# Reading the interface of a minibinder to a THUMP domain

The binder covers a mostly helical surface, edged by loops, where nonpolar side chains lie among charged ones. This surface belongs to the THUMP domain of ribosomal RNA large subunit methyltransferase K/L from Pasteurella multocida.

Target sequence: TQYRVLLWTRLASRILLPIVTCKVYSDLDLYSAVVGQNWLDYFDEKAHFMVDFNGTNREIRHTQFGAMRVKDGIVDYFERVGKPRPNVDKSQPDIRIHAYLNREELVISLDL

Starting minibinder, 83 residues: MTDKSIIDFLIKEAGDIAQISDDQSLSYRVMTLLIRADEVIEAGESPSAELWGEIASAFYRLVSENGKDIEPILRRMVREAGQ

Structure prediction before any mutation:
């Protein structure tokens, strides 16, 4: 059932694998949710990634800031676990990280 | 050029660099300075000369540190924010 839903999502436009769902009331909430995720479950430091951040709320009012903080959290995760930091590549990424913020609700997904 | 149009431009440019930059301290400082300026403008005020100076200094450093040329960026700013 879940596999069929994933397949239809891929056919519709793109595949979004949700991996973080949390509430964000501050910059720290955003960063902490990201750095606390086990990113090695999804990609290793050799992968190139980029962050696409959409939506805002009263505390995160600029998507560019949100994107930077998500990137910071991912990079800091790799450093914390003793790995080289993965490269950010906005033109030809291996992994696209999609963050969507609506009010206090943040969903971070992998776009495969 | 209005203060708002300049700050909007700089947030976009600095944000693009911040996403790829290895210097998280500088990126965070540049973005938060720009956000403070945006908040001042939204409150109906003008950013102080001191705040503008901090923004200019930090932004130049962010651009240079990431191997980019400041002159093309400033030319685009004048063209785009000068509307």
């Amino acid at each position: 059932t879940q596999y069929r839903v994933l397949l239809w999502t891929r056919l519709a436009s793109r595949i979004l694998l949700p991996i973080v769902t949390c509430k964000v009331y501050s910059d720290l909430d955003l960063y902490s949710a990201v750095v606390g995720q086990n990113w090695l479950d999804y990609f290793d430091e050799k992968a190139h990634f980029m962050v696409d951040f959409n939506g805002t709320n009263r505390e995160i009012r600029h998507t560019q800031f949100g994107a930077m903080r998500v990137k910071d959290g991912i990079v800091d995760y790799f450093e914390r676990v003793g790995k080289p930091r993965p490269n950010v590549d906005k033109s030809q990424p291996d992994i696209r990280i999609h963050a969507y913020l609506n009010r206090e609700e943040l969903v971070i997904s992998l776009d495969l | 050029m209005t203060d708002k149009s300049i700050i909007d431009f700089l947030i976009k440019e600095a944000g693009d660099i911040a996403q790829i930059s290895d210097d998280q301290s500088l990126s965070y400082r540049v973005m938060t300075l720009l956000i403070r300026a945006d908040e001042v403008i939204e409150a109906g005020e003008s950013p102080s000369a001191e705040l503008w100076g901090e923004i200019a200094s930090a932004f130049y450093r962010l651009v240079s540190e990431n191997g980019k040329d400041i002159e093309p960026i400033l030319r685009r700013m004048v063209r785009e924010a000068g509307q």

All structures and binding effects here are computed estimates that only experiments could confirm. Mutations are always in the binder. Each mutant is built on and compared with the reference, the best design so far.

## 1. Q19M

Problem: How does Q19M, in helix 1, affect the starting design?

Solution: It ranks better and becomes the reference. Glutamine hydrogen-bonds to the backbone of target V51 and lies against target K90. Methionine instead settles among target V51, A67, M68, K71 and V88, a largely nonpolar pocket that probably suits its flexible, greasy side chain.

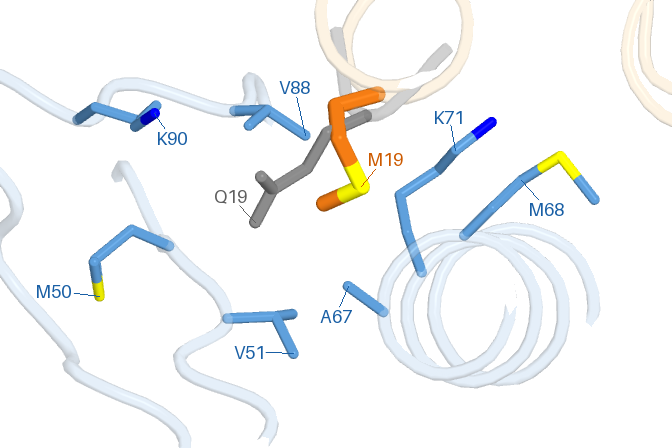
Q19M near target V51, M68 and V88, with the old side chain gray, the new one orange and target residues blue. Here and below, any dashes link polar atoms that lie close in one sampled model; the text counts only contacts that most of the models share.

## 2. D22W+Y28M+M31V+D38H

Problem: What follows from D22W+Y28M+M31V+D38H?

Solution: The mutant ranks far worse. In the reference, binder D22 pairs with target R85, binder Y28 and M31 cover target F65, and binder D38 hydrogen-bonds to target H62. The mutant has no reliable placement, so its contacts are unknown and no single mutation can be blamed.

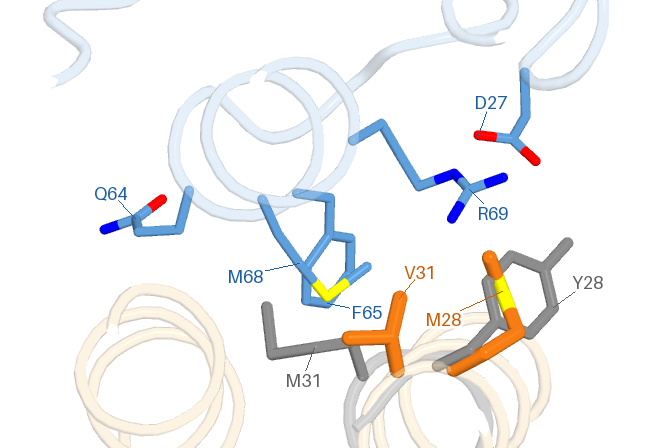
Y28M+M31V with target D27, F65 and M68.

## 3. I11E+M19Q+D22Y+Y28F

Problem: How does I11E+M19Q+D22Y+Y28F fare?

Solution: By the model, it is far less likely to bind, and its pose is uncertain. It gives up the pocket methionine, the charge facing target R85 and the hydroxyl facing target D27, while putting an acid where isoleucine meets target Q64. Any of these could contribute.

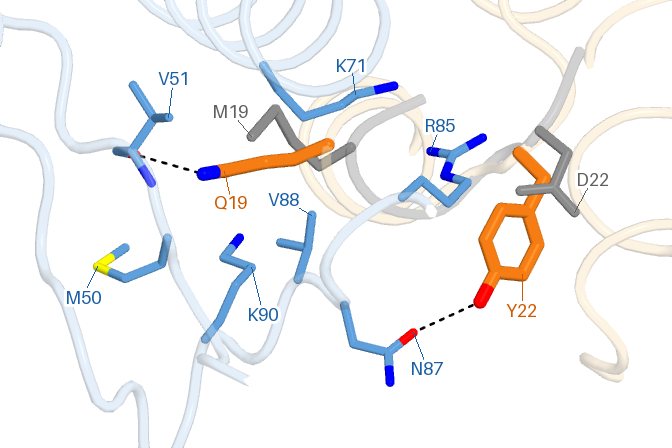
M19Q+D22Y with target V51, R85 and V88.

## 4. M19V+S27V+T32F+D38Y

Problem: What is expected of M19V+S27V+T32F+D38Y?

Solution: The set is predicted to be very harmful, leaving no dependable complex. Valine may be too short for methionine's pocket, and the new aromatic rings in helix 2 may crowd target F65 and H62.

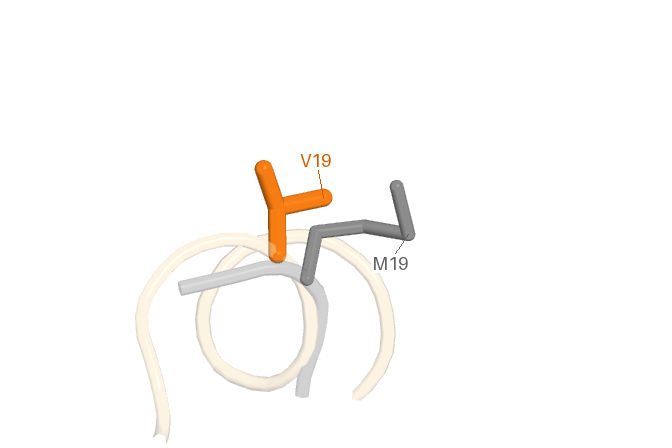
M19V, with the old binder superimposed on the new pose.

## 5. M19Q+D22R+E39D+V78I

Problem: Where does M19Q+D22R+E39D+V78I rank?

Solution: It probably ranks worse. Binder Q19 regains its backbone hydrogen bond but lacks methionine's packing with target A67, M68 and K71, a plausible cost. Binder R22 hydrogen-bonds to target R85 and N87, though like charges replace the old salt bridge. Binder D39 takes over from E42 in pairing with target R61, and binder I78 makes no lasting contact.

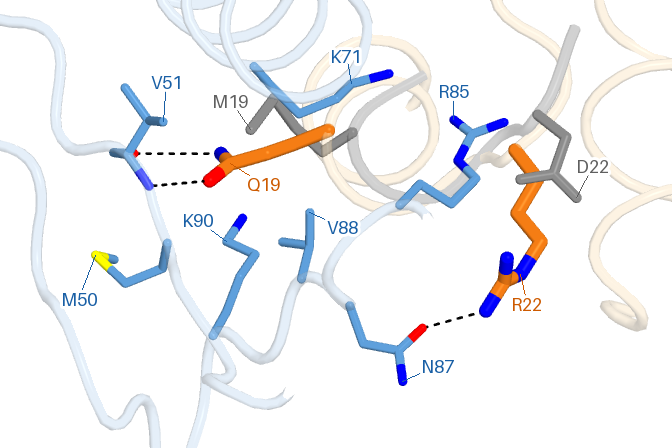
M19Q+D22R with target V51, R85 and N87.

## 6. I11N+Q24H+S27I+M31L

Problem: What does I11N+Q24H+S27I+M31L do?

Solution: It ranks far worse and cannot be placed with confidence. In the reference, binder Q24 hydrogen-bonds to target D76, and binder M31 spans target Q64, F65 and M68. A ring and branched side chains may fit this face of helix 2 poorly, though asparagine at binder position 11 could also matter.

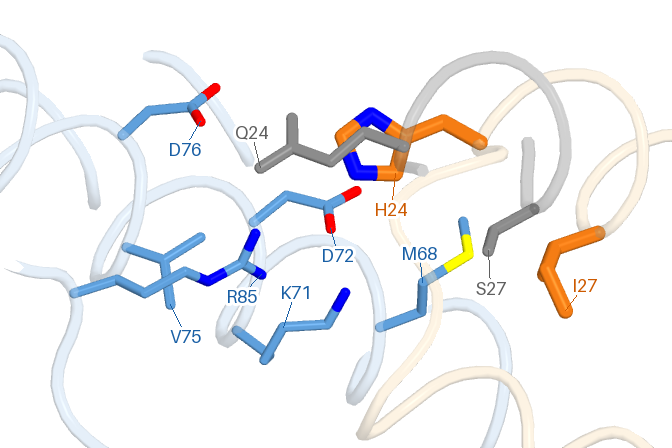
Q24H+S27I with target M68, D72 and D76.

## 7. D16Y+M19D+S21Y+Q24K

Problem: How does the model judge D16Y+M19D+S21Y+Q24K?

Solution: Binding is predicted to be far less likely, and no clear pose emerges. Burying aspartate in the nonpolar pocket would probably be costly. The set also alters binder S21, whose backbone bonds to target K71, and replaces the amide that meets target D76.

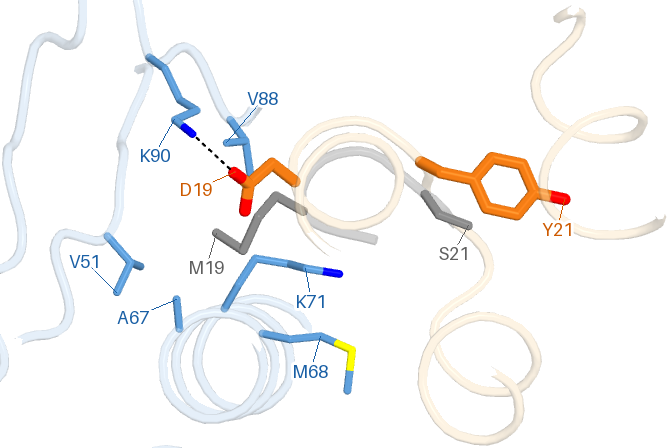
M19D+S21Y with target V51, M68 and K71.

## 8. K12E+I20Q+Y28D+E42Y

Problem: What is the effect of K12E+I20Q+Y28D+E42Y?

Solution: This mutant ranks far worse. Binder D28 forms a salt bridge with target R69, but loses tyrosine's packing on target F65 and its hydrogen bond to target D27. Binder Y42 rests on target R61 without the former charge pairing, and the bridge to target R85 also disappears. Binder positions 12 and 20 remain peripheral. The new salt bridge apparently cannot repay these losses.

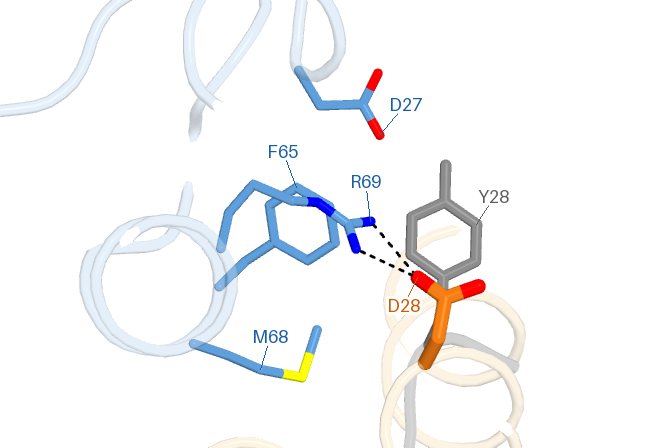
Y28D with target D27, F65 and R69.

## 9. D16W+M19L+I20F+Y28F

Problem: How does D16W+M19L+I20F+Y28F compare?

Solution: It is predicted to be harmless, ranking about the same, so the reference stays. Binder L19 touches target M50, A67 and K71, covering less of the pocket, while binder W16 and F20 add packing around target K90. Binder F28 keeps its ring against target F65 and R69 without bonding to target D27. Gains and losses may cancel.

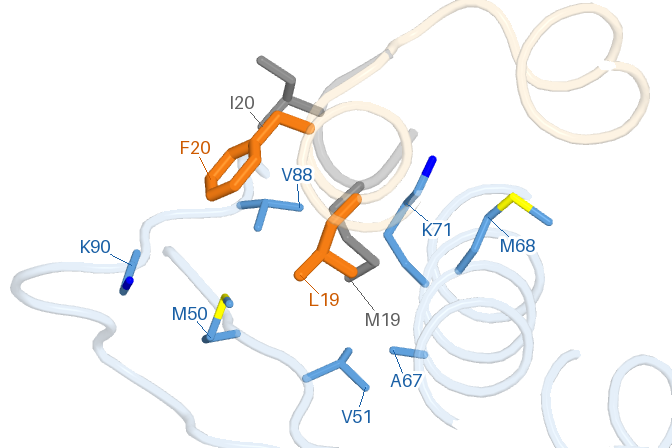
M19L+I20F with target M50, A67 and V88.

## 10. M19Q+D22Y+Q24D+E65Q

Problem: What happens with M19Q+D22Y+Q24D+E65Q?

Solution: It ranks worse. The pocket loses its methionine, and binder Y22 only grazes target R85. Binder D24 gains salt bridges with target K71 and R85 but sits near target D72 and D76, which probably repel it. Binder Q65 has no steady partner on the target.

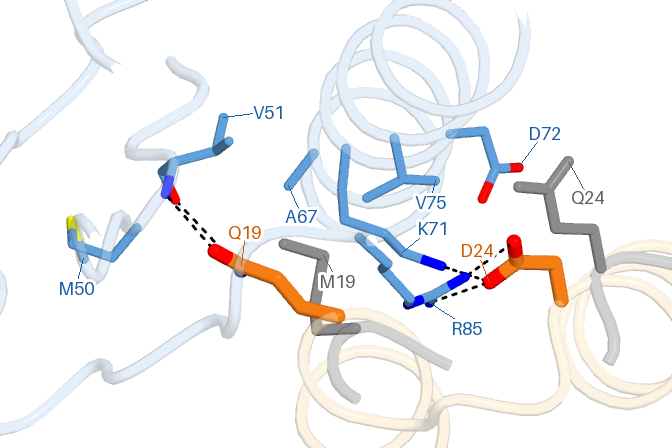
M19Q+Q24D with target V51, K71, D72 and R85.

## 11. D38Q

Problem: What does D38Q, in helix 2, do alone?

Solution: The mutation is predicted to be very harmful. Aspartate lies against target H62 and hydrogen-bonds to it, whereas glutamine yields no trustworthy pose. Since an amide can also hydrogen-bond, the negative charge may be what matters.

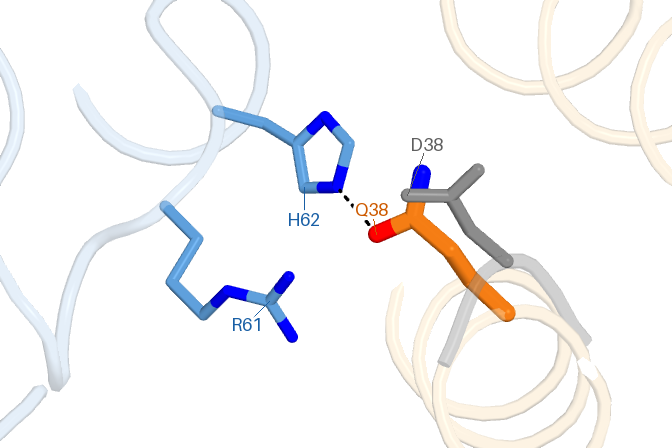
D38Q with target R61 and H62.

## 12. I7W+G15S+D22R+E39D

Problem: Where does I7W+G15S+D22R+E39D stand?

Solution: It ranks better, and the whole set is carried forward. Binder S15 packs against target Q64, which glycine hardly reaches, and binder D39 replaces E42 as the partner of target R61. Yet binder W7 has no steady contact, binder R22 brings like charge near target R85, and binder D38 now only brushes target H62. The contacts do not fully explain the gain.

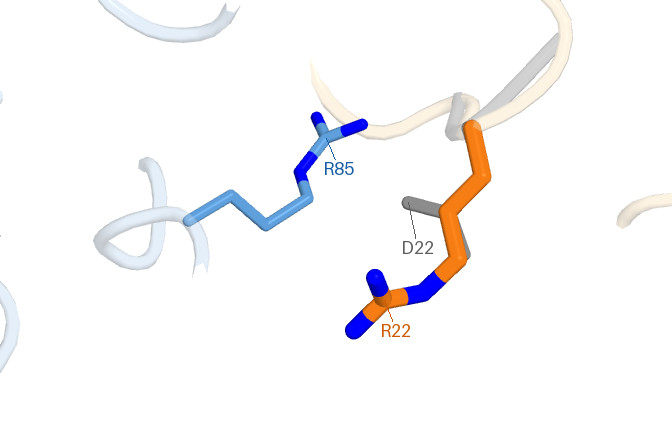
D22R with target R85.

## 13. M19Q+D38S+S46P+A49K

Problem: What comes of M19Q+D38S+S46P+A49K?

Solution: The model finds it far less likely to bind and gives no convincing pose. Binder positions 46 and 49 lack steady target contacts in the reference, so losing the pocket methionine and the acid near target H62 seems the likelier cause.

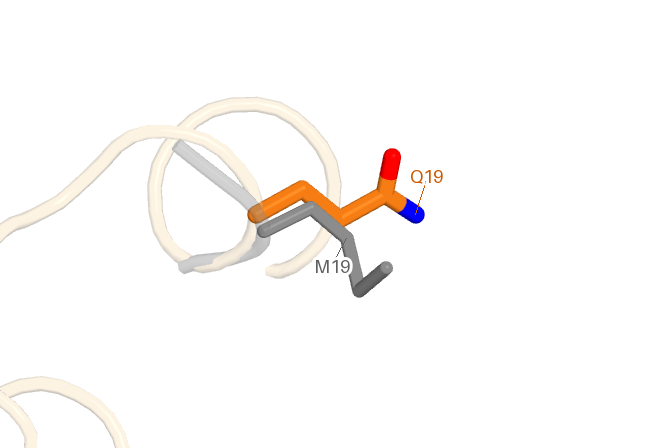
M19Q, with the old binder superimposed on the new pose.

## 14. I11F+S21A+R36K+D38E

Problem: How does I11F+S21A+R36K+D38E perform?

Solution: The set is predicted to be helpful and enters the reference. Binder F11 keeps isoleucine's contact with target Q64 and also reaches target H62. Binder E38 restores the hydrogen bond to that histidine, perhaps because it carries the same charge farther out. Binder A21 retains a backbone bond to target R85, and binder K36 makes no lasting contact. No mutation can be credited alone.

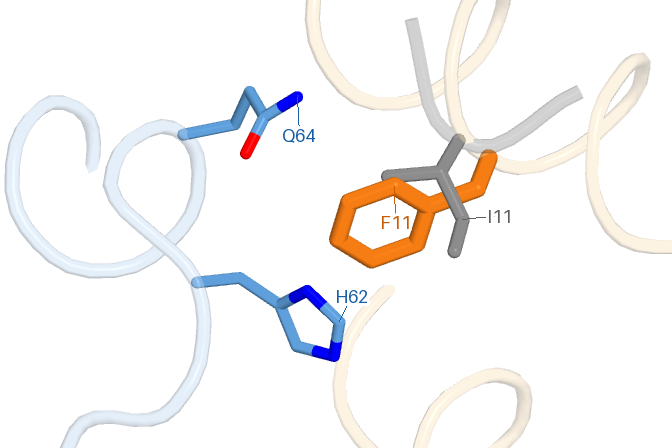
I11F with target H62 and Q64.

## What this target wants

Mutant 14 is the best overall and ranks far better than the start, with a confidently predicted interface. It carries I7W+I11F+G15S+Q19M+S21A+D22R+R36K+D38E+E39D.

Final sequence: MTDKSIWDFLFKEASDIAMIARDQSLSYRVMTLLIKAEDVIEAGESPSAELWGEIASAFYRLVSENGKDIEPILRRMVREAGQ

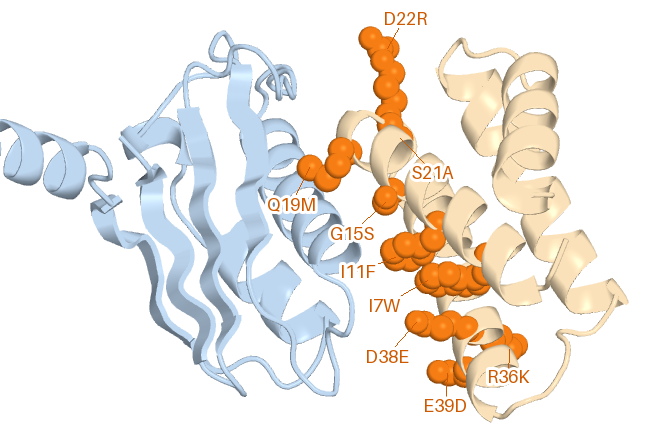
The final complex, with the target pale blue, the binder pale orange and side chains that differ from the start as orange spheres.

The predictions favor methionine at binder position 19, in the pocket formed by target V51, A67, M68 and K71, and an acid at binder position 38, beside target H62. Single mutations support both preferences. Leucine at 19 is tolerated in a mutant that adds aromatic neighbors.

Combined mutations give weaker support for an aromatic ring at binder position 28 over target F65, and another at 11 against target H62 and Q64. In the final model, binder M31 and I35 extend the nonpolar face, binder Q24 bonds to target D76, and binder D39 pairs with target R61. A salt bridge to target R85 appears dispensable.

The predictions disfavor polar or charged side chains at binder position 19 and neutral ones at 38. Less certainly, they argue against aspartate at 24 or 28, even where it creates a salt bridge.